# Side-chain replacements in a minibinder for a PilZ domain-containing protein

The target was a PilZ domain-containing protein from Methylobacteriaceae.

Target sequence: MADWREAVSRGDRPARTPSPKRFRVMQQGRIVLGPEHLLPCIVRDLSPRGASLRLPRPTALPERFDLVIAGHELRTVAVQLRWQRADFAGVTFLPRD

Starting binder sequence: GYKDDLKELKKELKKAGSIKEIEDVFMDILNVLDEGAVENKSEELPKRFVDVHEIIDGKETLKEFKEAAKEIRKTIDEIVAN

Modelled complex:
């Protein structure tokens, strides 16, 4: 039985699997840095996997934080920082467990 | 890898004729830059990710999107050349 695990072991990674669709957005967000420290941001693109955020100014972010996204409803998601450059940050949504 | 993906997206961008088509390709380019940045631990690719956002920011008309597309194809050329 050949399956995807065998293909990955041979170096045939599913690199052809498309990334989840990313959408251009302009949604308000809040980065939770502490109990009384929220940093406003703008969510500039969004996908099921994560988002990119524009900060009011270049600000060092922790490796993990909560992000509040103001869409149709407010939602809070845990995220992991992927990269940060200038006033942008790329994040991945973490699973809830 | 990401350079080959960007070359393909450059071709798609040149063929895109509507605002929606152009914007969809821009988002695919951002995906490639994001994934490439992490996979290669690159500091250059996040810079280019930001450049793409700056180029597309505030564009509203088809003419503006086509001009942005030209700039982004040039950005891809620079990335691929390195």
């Amino acid at each position: 039985m050949a399956d995807w695990r065998e293909a990955v072991s041979r170096g045939d990674r599913p690199a052809r699997t498309p990334s989840p669709k990313r959408f251009r957005v302009m949604q308000q967000g809040r980065i939770v840095l502490g109990p009384e420290h929220l940093l406003p941001c703008i969510v500039r693109d969004l996908s099921p996997r994560g988002a990119s955020l524009r900060l009011p100014r270049p600000t060092a972010l922790p490796e993990r934080f909560d992000l509040v996204i103001a869409g149709h409803e407010l939602r809070t998601v845990a995220v992991q920082l992927r990269w940060q450059r200038a006033d942008f940050a790329g994040v991945t949504f973490l699973p809830r467990d | 890898g990401y350079k080959d993906d960007l070359k393909e997206l450059k071709k798609e961008l040149k063929k895109a004729g509507s605002i929606k088509e152009i914007e969809d390709v821009f988002m695919d380019i951002l995906n490639v830059l994001d994934e490439g940045a992490v996979e290669n631990k690159s500091e250059e690719l996040p810079k280019r990710f930001v450049d793409v956002h700056e180029i597309i920011d505030g564009k509203e008309t088809l003419k503006e999107f086509k001009e942005a597309a030209k700039e982004i194809r040039k950005t891809i050329d620079e990335i691929v050349a390195n």

All structures and binding effects described here were predicted by computer, and none was measured in a laboratory.

## Step 1: N31T + E43F

With N31T + E43F, the model rated the binder much less likely to bind and could not place it reliably. Binder N31, in helix 2, had rested against target S19 and R22, hydrogen bonding to R22 and the P20 backbone. Shorter, branched threonine may not reach those partners. Binder E43 had only grazed target R85, though its share of the loss was not isolated. The starting sequence remained the working design.

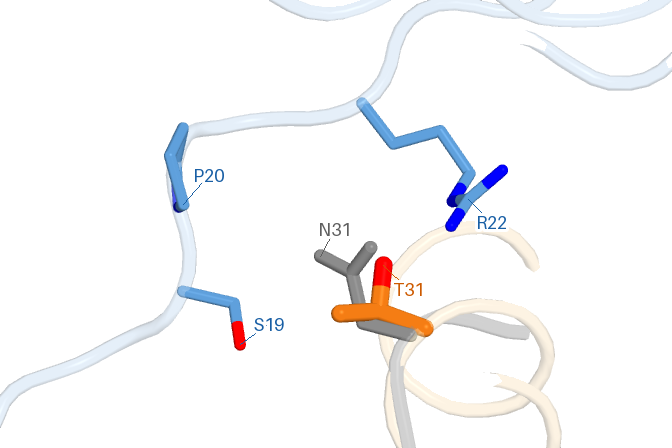
N31T laid onto the earlier pose near target S19, P20 and R22, with the old side chain gray, the new one orange and target residues blue. These views use one predicted model apiece and draw its polar contacts as dashes; a bond that most other predictions lack is treated as absent in the text.

## Step 2: D34E + P46V

D34E + P46V made binding more likely, by the model, and became the working design. Binder D34 had formed salt bridges with target R22 and R82 and a hydrogen bond to W83. Glutamate kept these, added a salt bridge to target R49 and leaned on W83 instead of R82, plausibly thanks to its longer reach. In helix 3, valine covered target W83 and R85 as proline had. Either replacement could have driven the gain.

Elsewhere, binder K59 gained a backbone hydrogen bond with target R24, while binder E35 lost its hydrogen bond to target S19 and binder V50 its contact with target R85.

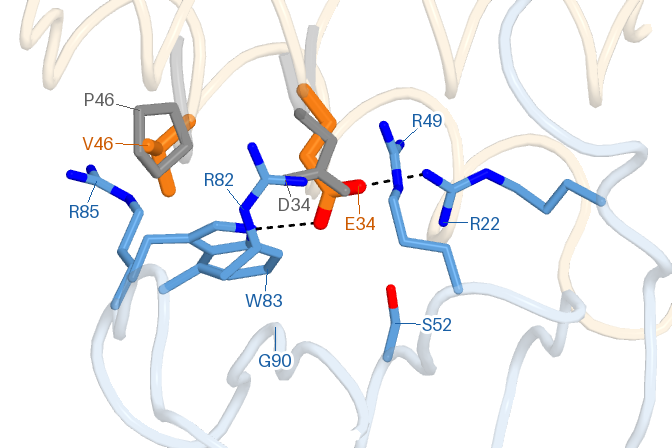
D34E + P46V with target R22, R49, R82, W83 and R85.

## Step 3: M27L + K59W

M27L + K59W left the binder far less likely to bind, with no dependable modelled position. Binder M27 had lain along target R22, F23 and R24, a loop that flexible methionine may follow better than branched leucine. Binder K59 had made its hydrogen bond through backbone, but a bulky tryptophan could still have disturbed its loop. Neither replacement was kept.

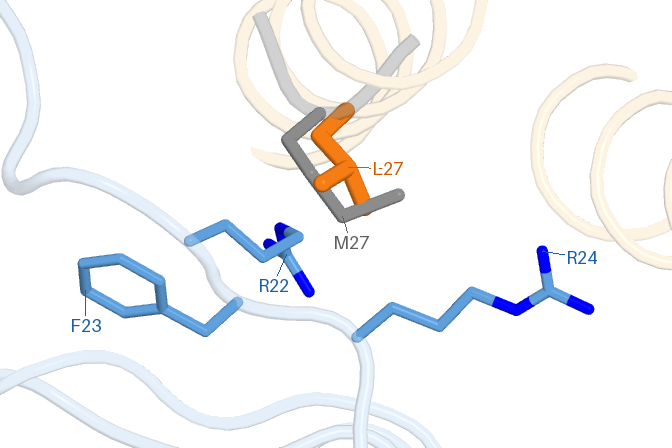
M27L beside target R22, F23 and R24.

## Step 4: D28H + K47E

The model judged D28H + K47E much less likely to bind and settled on no trustworthy arrangement. Binder D28 had no lasting target contact, while binder K47 had lain against target R85. Glutamate might have seemed a natural partner for that arginine, and the old contacts did not explain the loss. The pair was dropped.

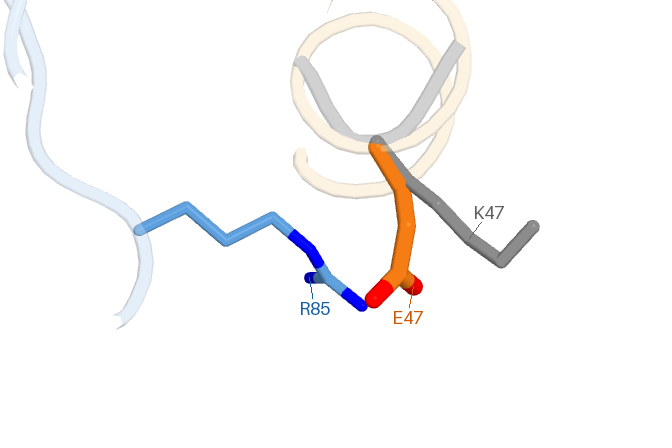
K47E laid onto the earlier pose beside target R85.

## Step 5: M27W + V50W

For M27W + V50W, the predicted likelihood of binding fell sharply, and the binder's placement became uncertain. Binder M27 had fitted against target R22 through R24, and binder V50 against target W83 and F88. Both sites were already filled, so large, rigid indole rings may have crowded them. The working design stayed as it was.

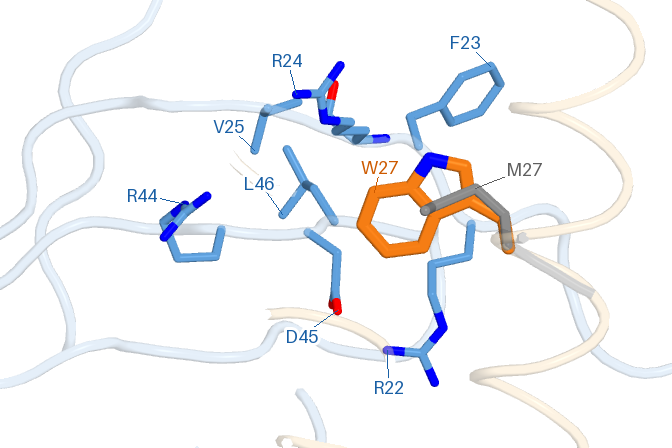
M27W laid onto the earlier pose near target R22, F23, R24, R44 and D45.

## Step 6: E34K + F49N

E34K + F49N was far less likely to bind, by the model, which found no convincing complex. Lysine put a positive charge where binder E34 had paired with target R22, R49 and R82. Asparagine removed the binder ring that had nestled against target R22, S52 and W83. Charge repulsion and lost nonpolar contact were both plausible causes, and the pair was discarded.

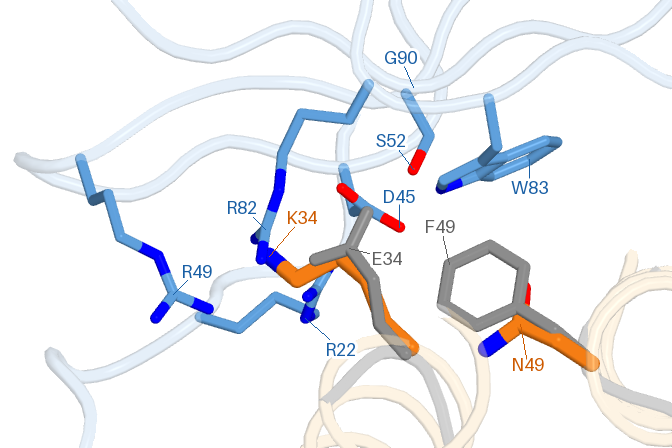
E34K + F49N laid onto the earlier pose among target R22, R49, S52, R82 and W83.

## Step 7: N31Q + E34I

Binding became much less likely in the model with N31Q + E34I, and no reliable geometry emerged. Glutamine kept the amide of binder N31 but lengthened its tether, possibly misaligning the hydrogen bonds to target P20 and R22. Isoleucine could supply neither the salt bridges of binder E34 nor its hydrogen bond to target W83. Both were set aside.

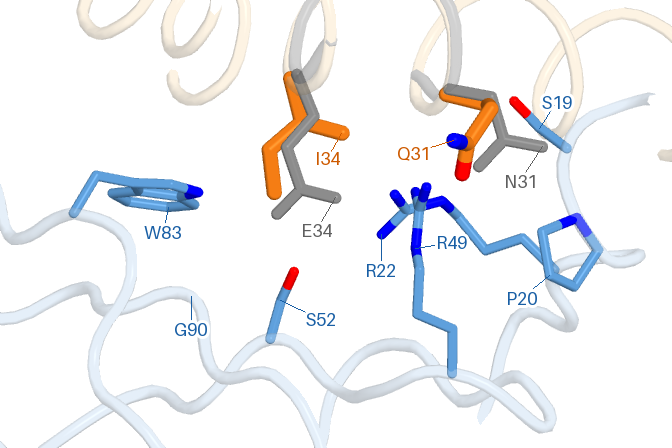
N31Q + E34I laid onto the earlier pose near target S19, P20, R22, R49 and W83.

## Step 8: M27E + F49M

The model gave M27E + F49M a much lower chance of binding and could not dock it with confidence. Although binder M27 lay between target R22 and R24, its contact had been one of close fit, which a carboxylate may serve poorly. At binder position 49, methionine kept the nonpolar character but lost the flat ring beside target W83. Neither was carried forward.

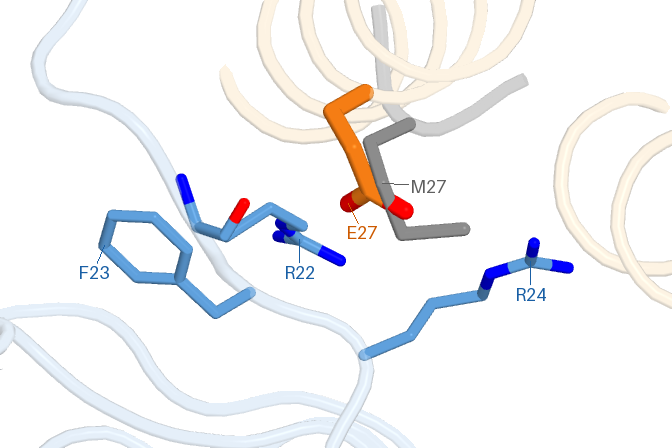
M27E beside target R22, F23 and R24.

## Step 9: E34L + E54D

E34L + E54D came out far less likely to bind, with the modelled placement again unresolved. Leucine removed the binder's charge from the cluster of target R22, R49 and R82. Aspartate kept the charge of binder E54 but may have been too short for its salt bridge to target R54. The working design retained both glutamates.

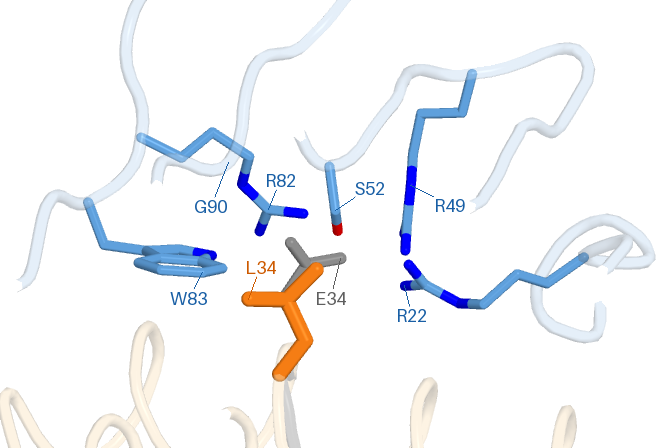
E34L laid onto the earlier pose near target R22, R49, R82 and W83.

## Step 10: I56T + F65W

By the model, I56T + F65W was less likely to bind. Tryptophan, in helix 4, pressed against target R24, which binder F65 had only brushed. However, binder positions 56 and 59 both lost their backbone hydrogen bonds with R24. The larger ring or the more polar threonine may have shifted this corner, trading hydrogen bonds for surface contact. The pair was not kept.

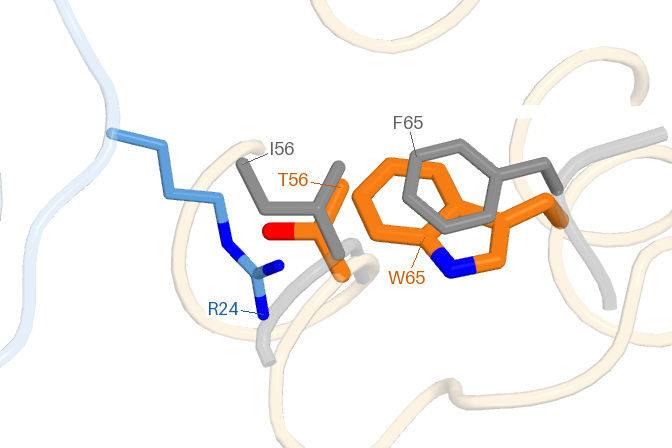
I56T + F65W around target R24.

## Step 11: E23F + V46N

With E23F + V46N, the binder was predicted to be much less likely to bind, and it adopted a different pose. Binder E23 had formed a salt bridge with target R24, whereas phenylalanine lay against target R30, L38, V68 and L74. Binder position 46 left target W83 and R85 and hydrogen bonded to R22. Losing a charge pair and a nonpolar contact may have unseated the original arrangement, and the variant was dropped.

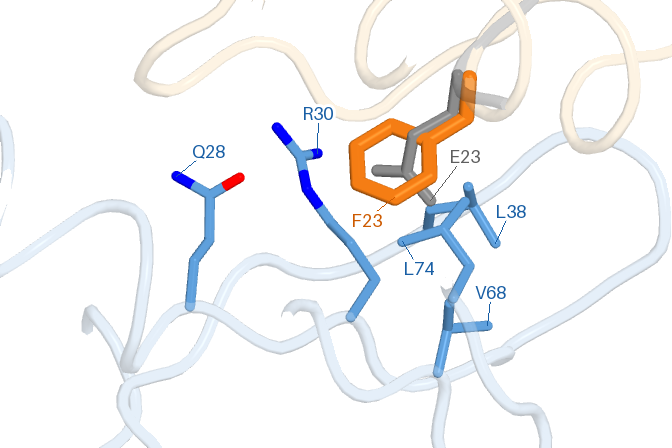
E23F near target R30, L38, V68 and L74, with the old binder laid onto the new pose.

## Step 12: S42D + F49Y

S42D + F49Y greatly lowered the modelled likelihood of binding. Binder loop position 42 had no persistent target contact before or after. Tyrosine stayed against target S52 and W83, but its close fit with R22 gave way to hydrogen bonds with R22 and D45. These may not have repaid the cost of burying a hydroxyl, though the loop replacement could also have mattered. The working design was unchanged.

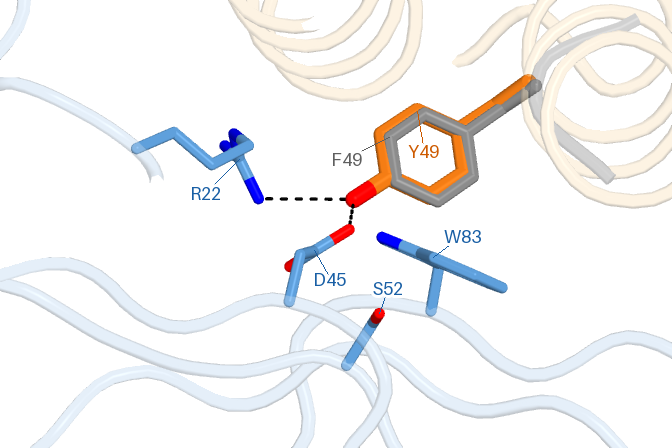
F49Y with target R22, D45, S52 and W83.

## Step 13: D24K + E43R

The model found D24K + E43R far less likely to bind and offered no firm placement. Binder D24 had formed a salt bridge with target K21, and binder E43 had sat at the fringe of target R85. Both replacements turned negative charges positive, which probably suited this basic surface poorly. They were discarded.

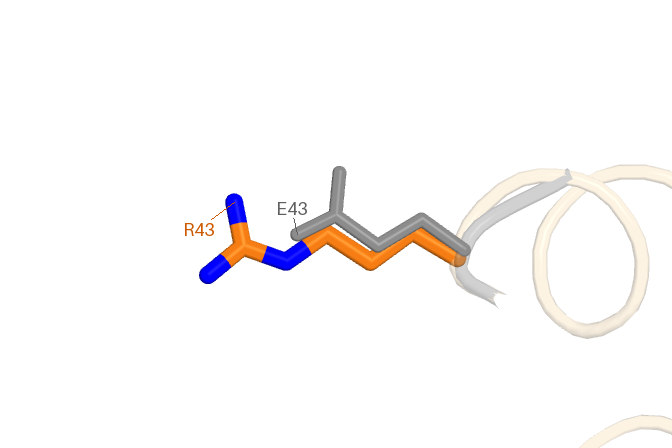
E43R laid onto the earlier pose, with no target residue close enough to be drawn.

## Step 14: E34G + V50Q

Predicted binding was much less likely for E34G + V50Q, whose position on the target remained uncertain. Glycine removed the side chain through which binder E34 had engaged the target's arginines and W83, and may also have loosened helix 2. Glutamine put a polar group where binder V50 had met the rings of target W83 and F88. Neither was retained.

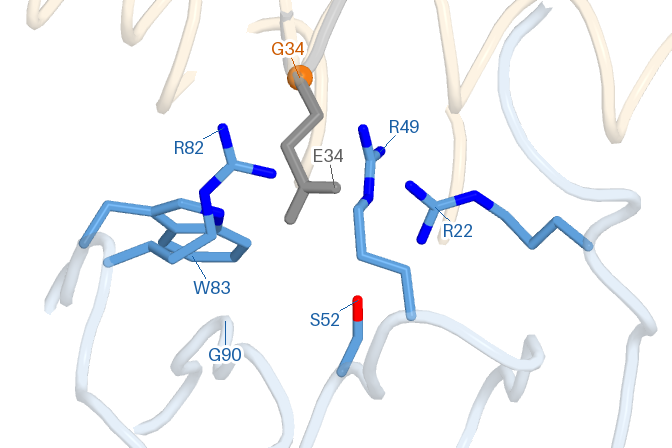
E34G laid onto the earlier pose near target R22, R49, R82 and W83.

## Step 15: I56L + F65L

I56L + F65L was much more likely to bind, by the model, and became the working design. The contacts did not explain the gain: binder L56 kept the backbone hydrogen bond with target R24, and binder L65 skimmed R24 as phenylalanine had. Leucine favors helices more than isoleucine and is smaller than phenylalanine, so the pair may have settled the binder's own fold. Neither replacement was tested alone.

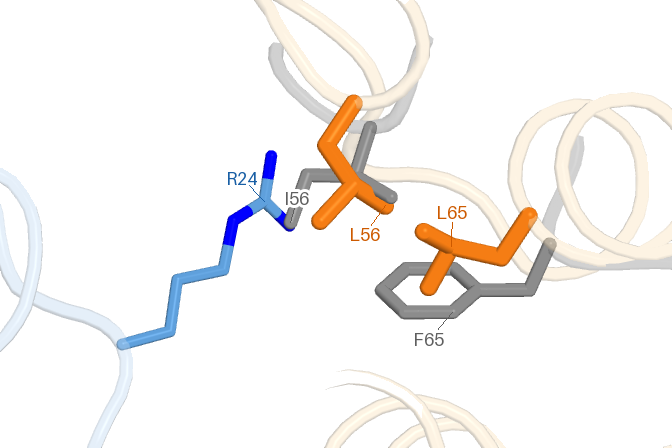
I56L + F65L around target R24.

## Step 16: E43W + V46F

E43W + V46F made the binder far less likely to bind in the model, which could not position it securely. Binder E43 had been peripheral to target R85, while binder V46 had sat against target W83 and R85. Compact proline and valine had both fitted at position 46, so the added aromatic bulk may have pushed helix 3 away. The pair was rejected.

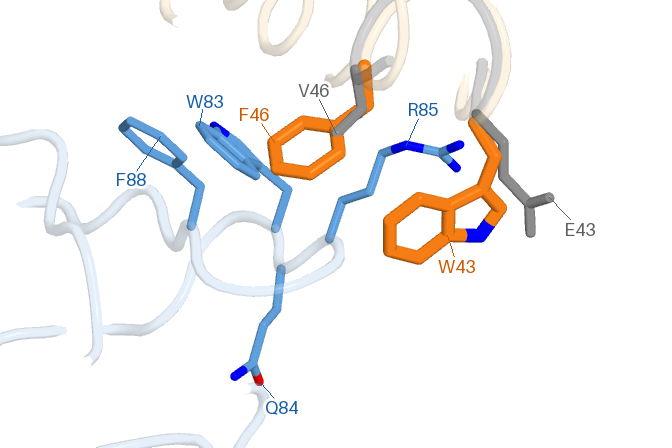
E43W + V46F laid onto the earlier pose near target W83, Q84, R85 and F88.

## Step 17: L30F + E60F

The model considered L30F + E60F less likely to bind. Binder F30 touched target R22 as leucine had, and binder F60 lay against target R24, which glutamate had hardly reached. Meanwhile, binder H53 lost its snug contact with target D45. The new rings may have nudged the interface, and a negative charge near R24 was also gone. Neither was adopted.

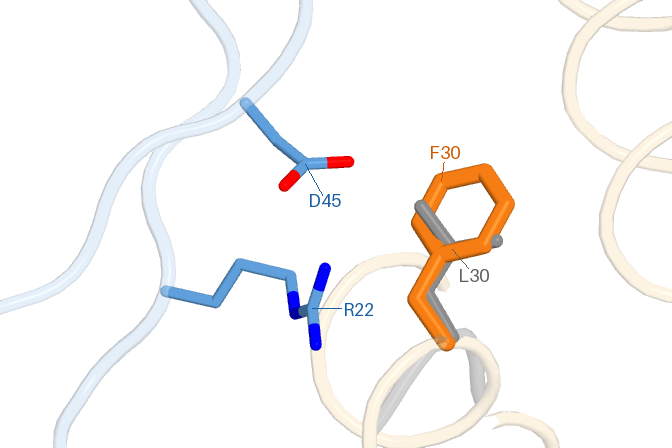
L30F near target R22 and D45.

## Step 18: E39D + F49Y

For E39D + F49Y, the modelled chance of binding went down. Binder position 39 made no regular target contact with either side chain. Tyrosine again hydrogen bonded to target R22 and D45, and binder D28 gained a salt bridge with target R16. Together with step 12, this suggested that the hydroxyl was unhelpful despite its bonds, although F49Y was never isolated. The working design stood.

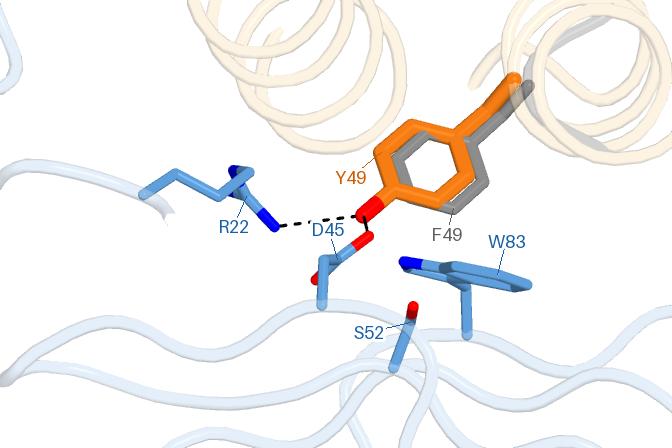
F49Y among target R22, D45, S52 and W83.

## Step 19: M27F + E39D

M27F + E39D was much less likely to bind, according to the model. Binder F27 touched target R22 and R24, but exchanged methionine's contact with F23 for one with D45. Binder D24 lost its salt bridge to target K21, and binder L30 and N31 no longer fitted closely against target R22. Since binder position 39 still had no steady partner, the rigid ring was the likelier cause. The pair was dropped.

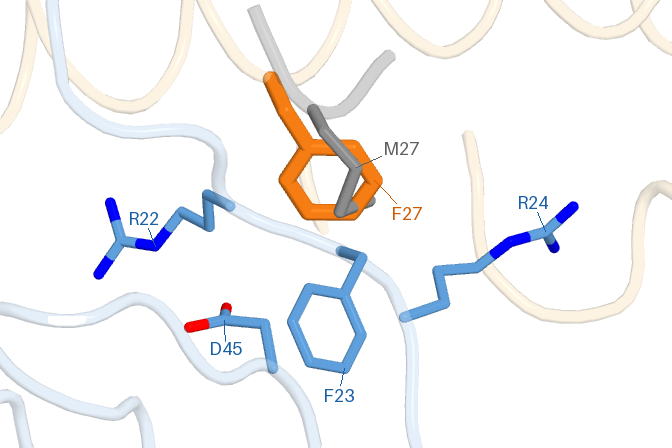
M27F with target R22, F23, R24 and D45.

## The final design

The best design came from step 15 and carried D34E + P46V + I56L + F65L. It had a confidently predicted interface and was much more likely to bind than the start, by the model.

Final binder sequence: GYKDDLKELKKELKKAGSIKEIEDVFMDILNVLEEGAVENKSEELVKRFVDVHEILDGKETLKELKEAAKEIRKTIDEIVAN

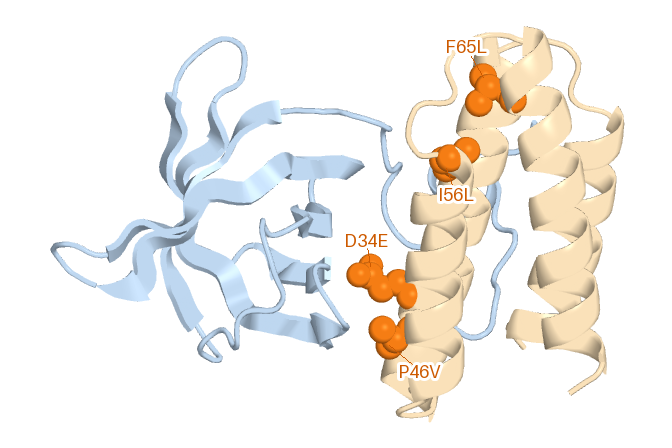
The final complex, with the target pale blue, the binder pale orange and side chains that differ from the start as orange spheres.

## What this target wants from a binder

The predictions favored acidic side chains facing the target's basic surface. In the final model, binder E34 paired with target R22 and R82, and binder E35 with target R49 and R82. Binder E23, D24, E54 and D57 paired with target R24, K21, R54 and R44, respectively. Polar contacts also ran from binder N31 to target P20 and R22, and from binder H53 to target D45.

The favored nonpolar residues were closely sized. Flexible binder M27 followed target R22 through R24, binder L30 met target R22, and binder F49 sat against target R22, S52 and W83. Small binder valines at 46 and 50 covered target W83 and R85, with V50 also reaching F88. Leucines were favored as a pair at binder positions 56 and 65, with the backbone hydrogen bonds from binder 56 and 59 to target R24 intact.

Because replacements came in pairs, single-position lessons remained inferences. The predictions argued against removing or reversing the acid at binder position 34, altering M27, N31 or F49, and putting bulky or polar groups at 46 and 50. Extra aromatic contacts or hydrogen bonds did not, in themselves, make predicted binding more likely.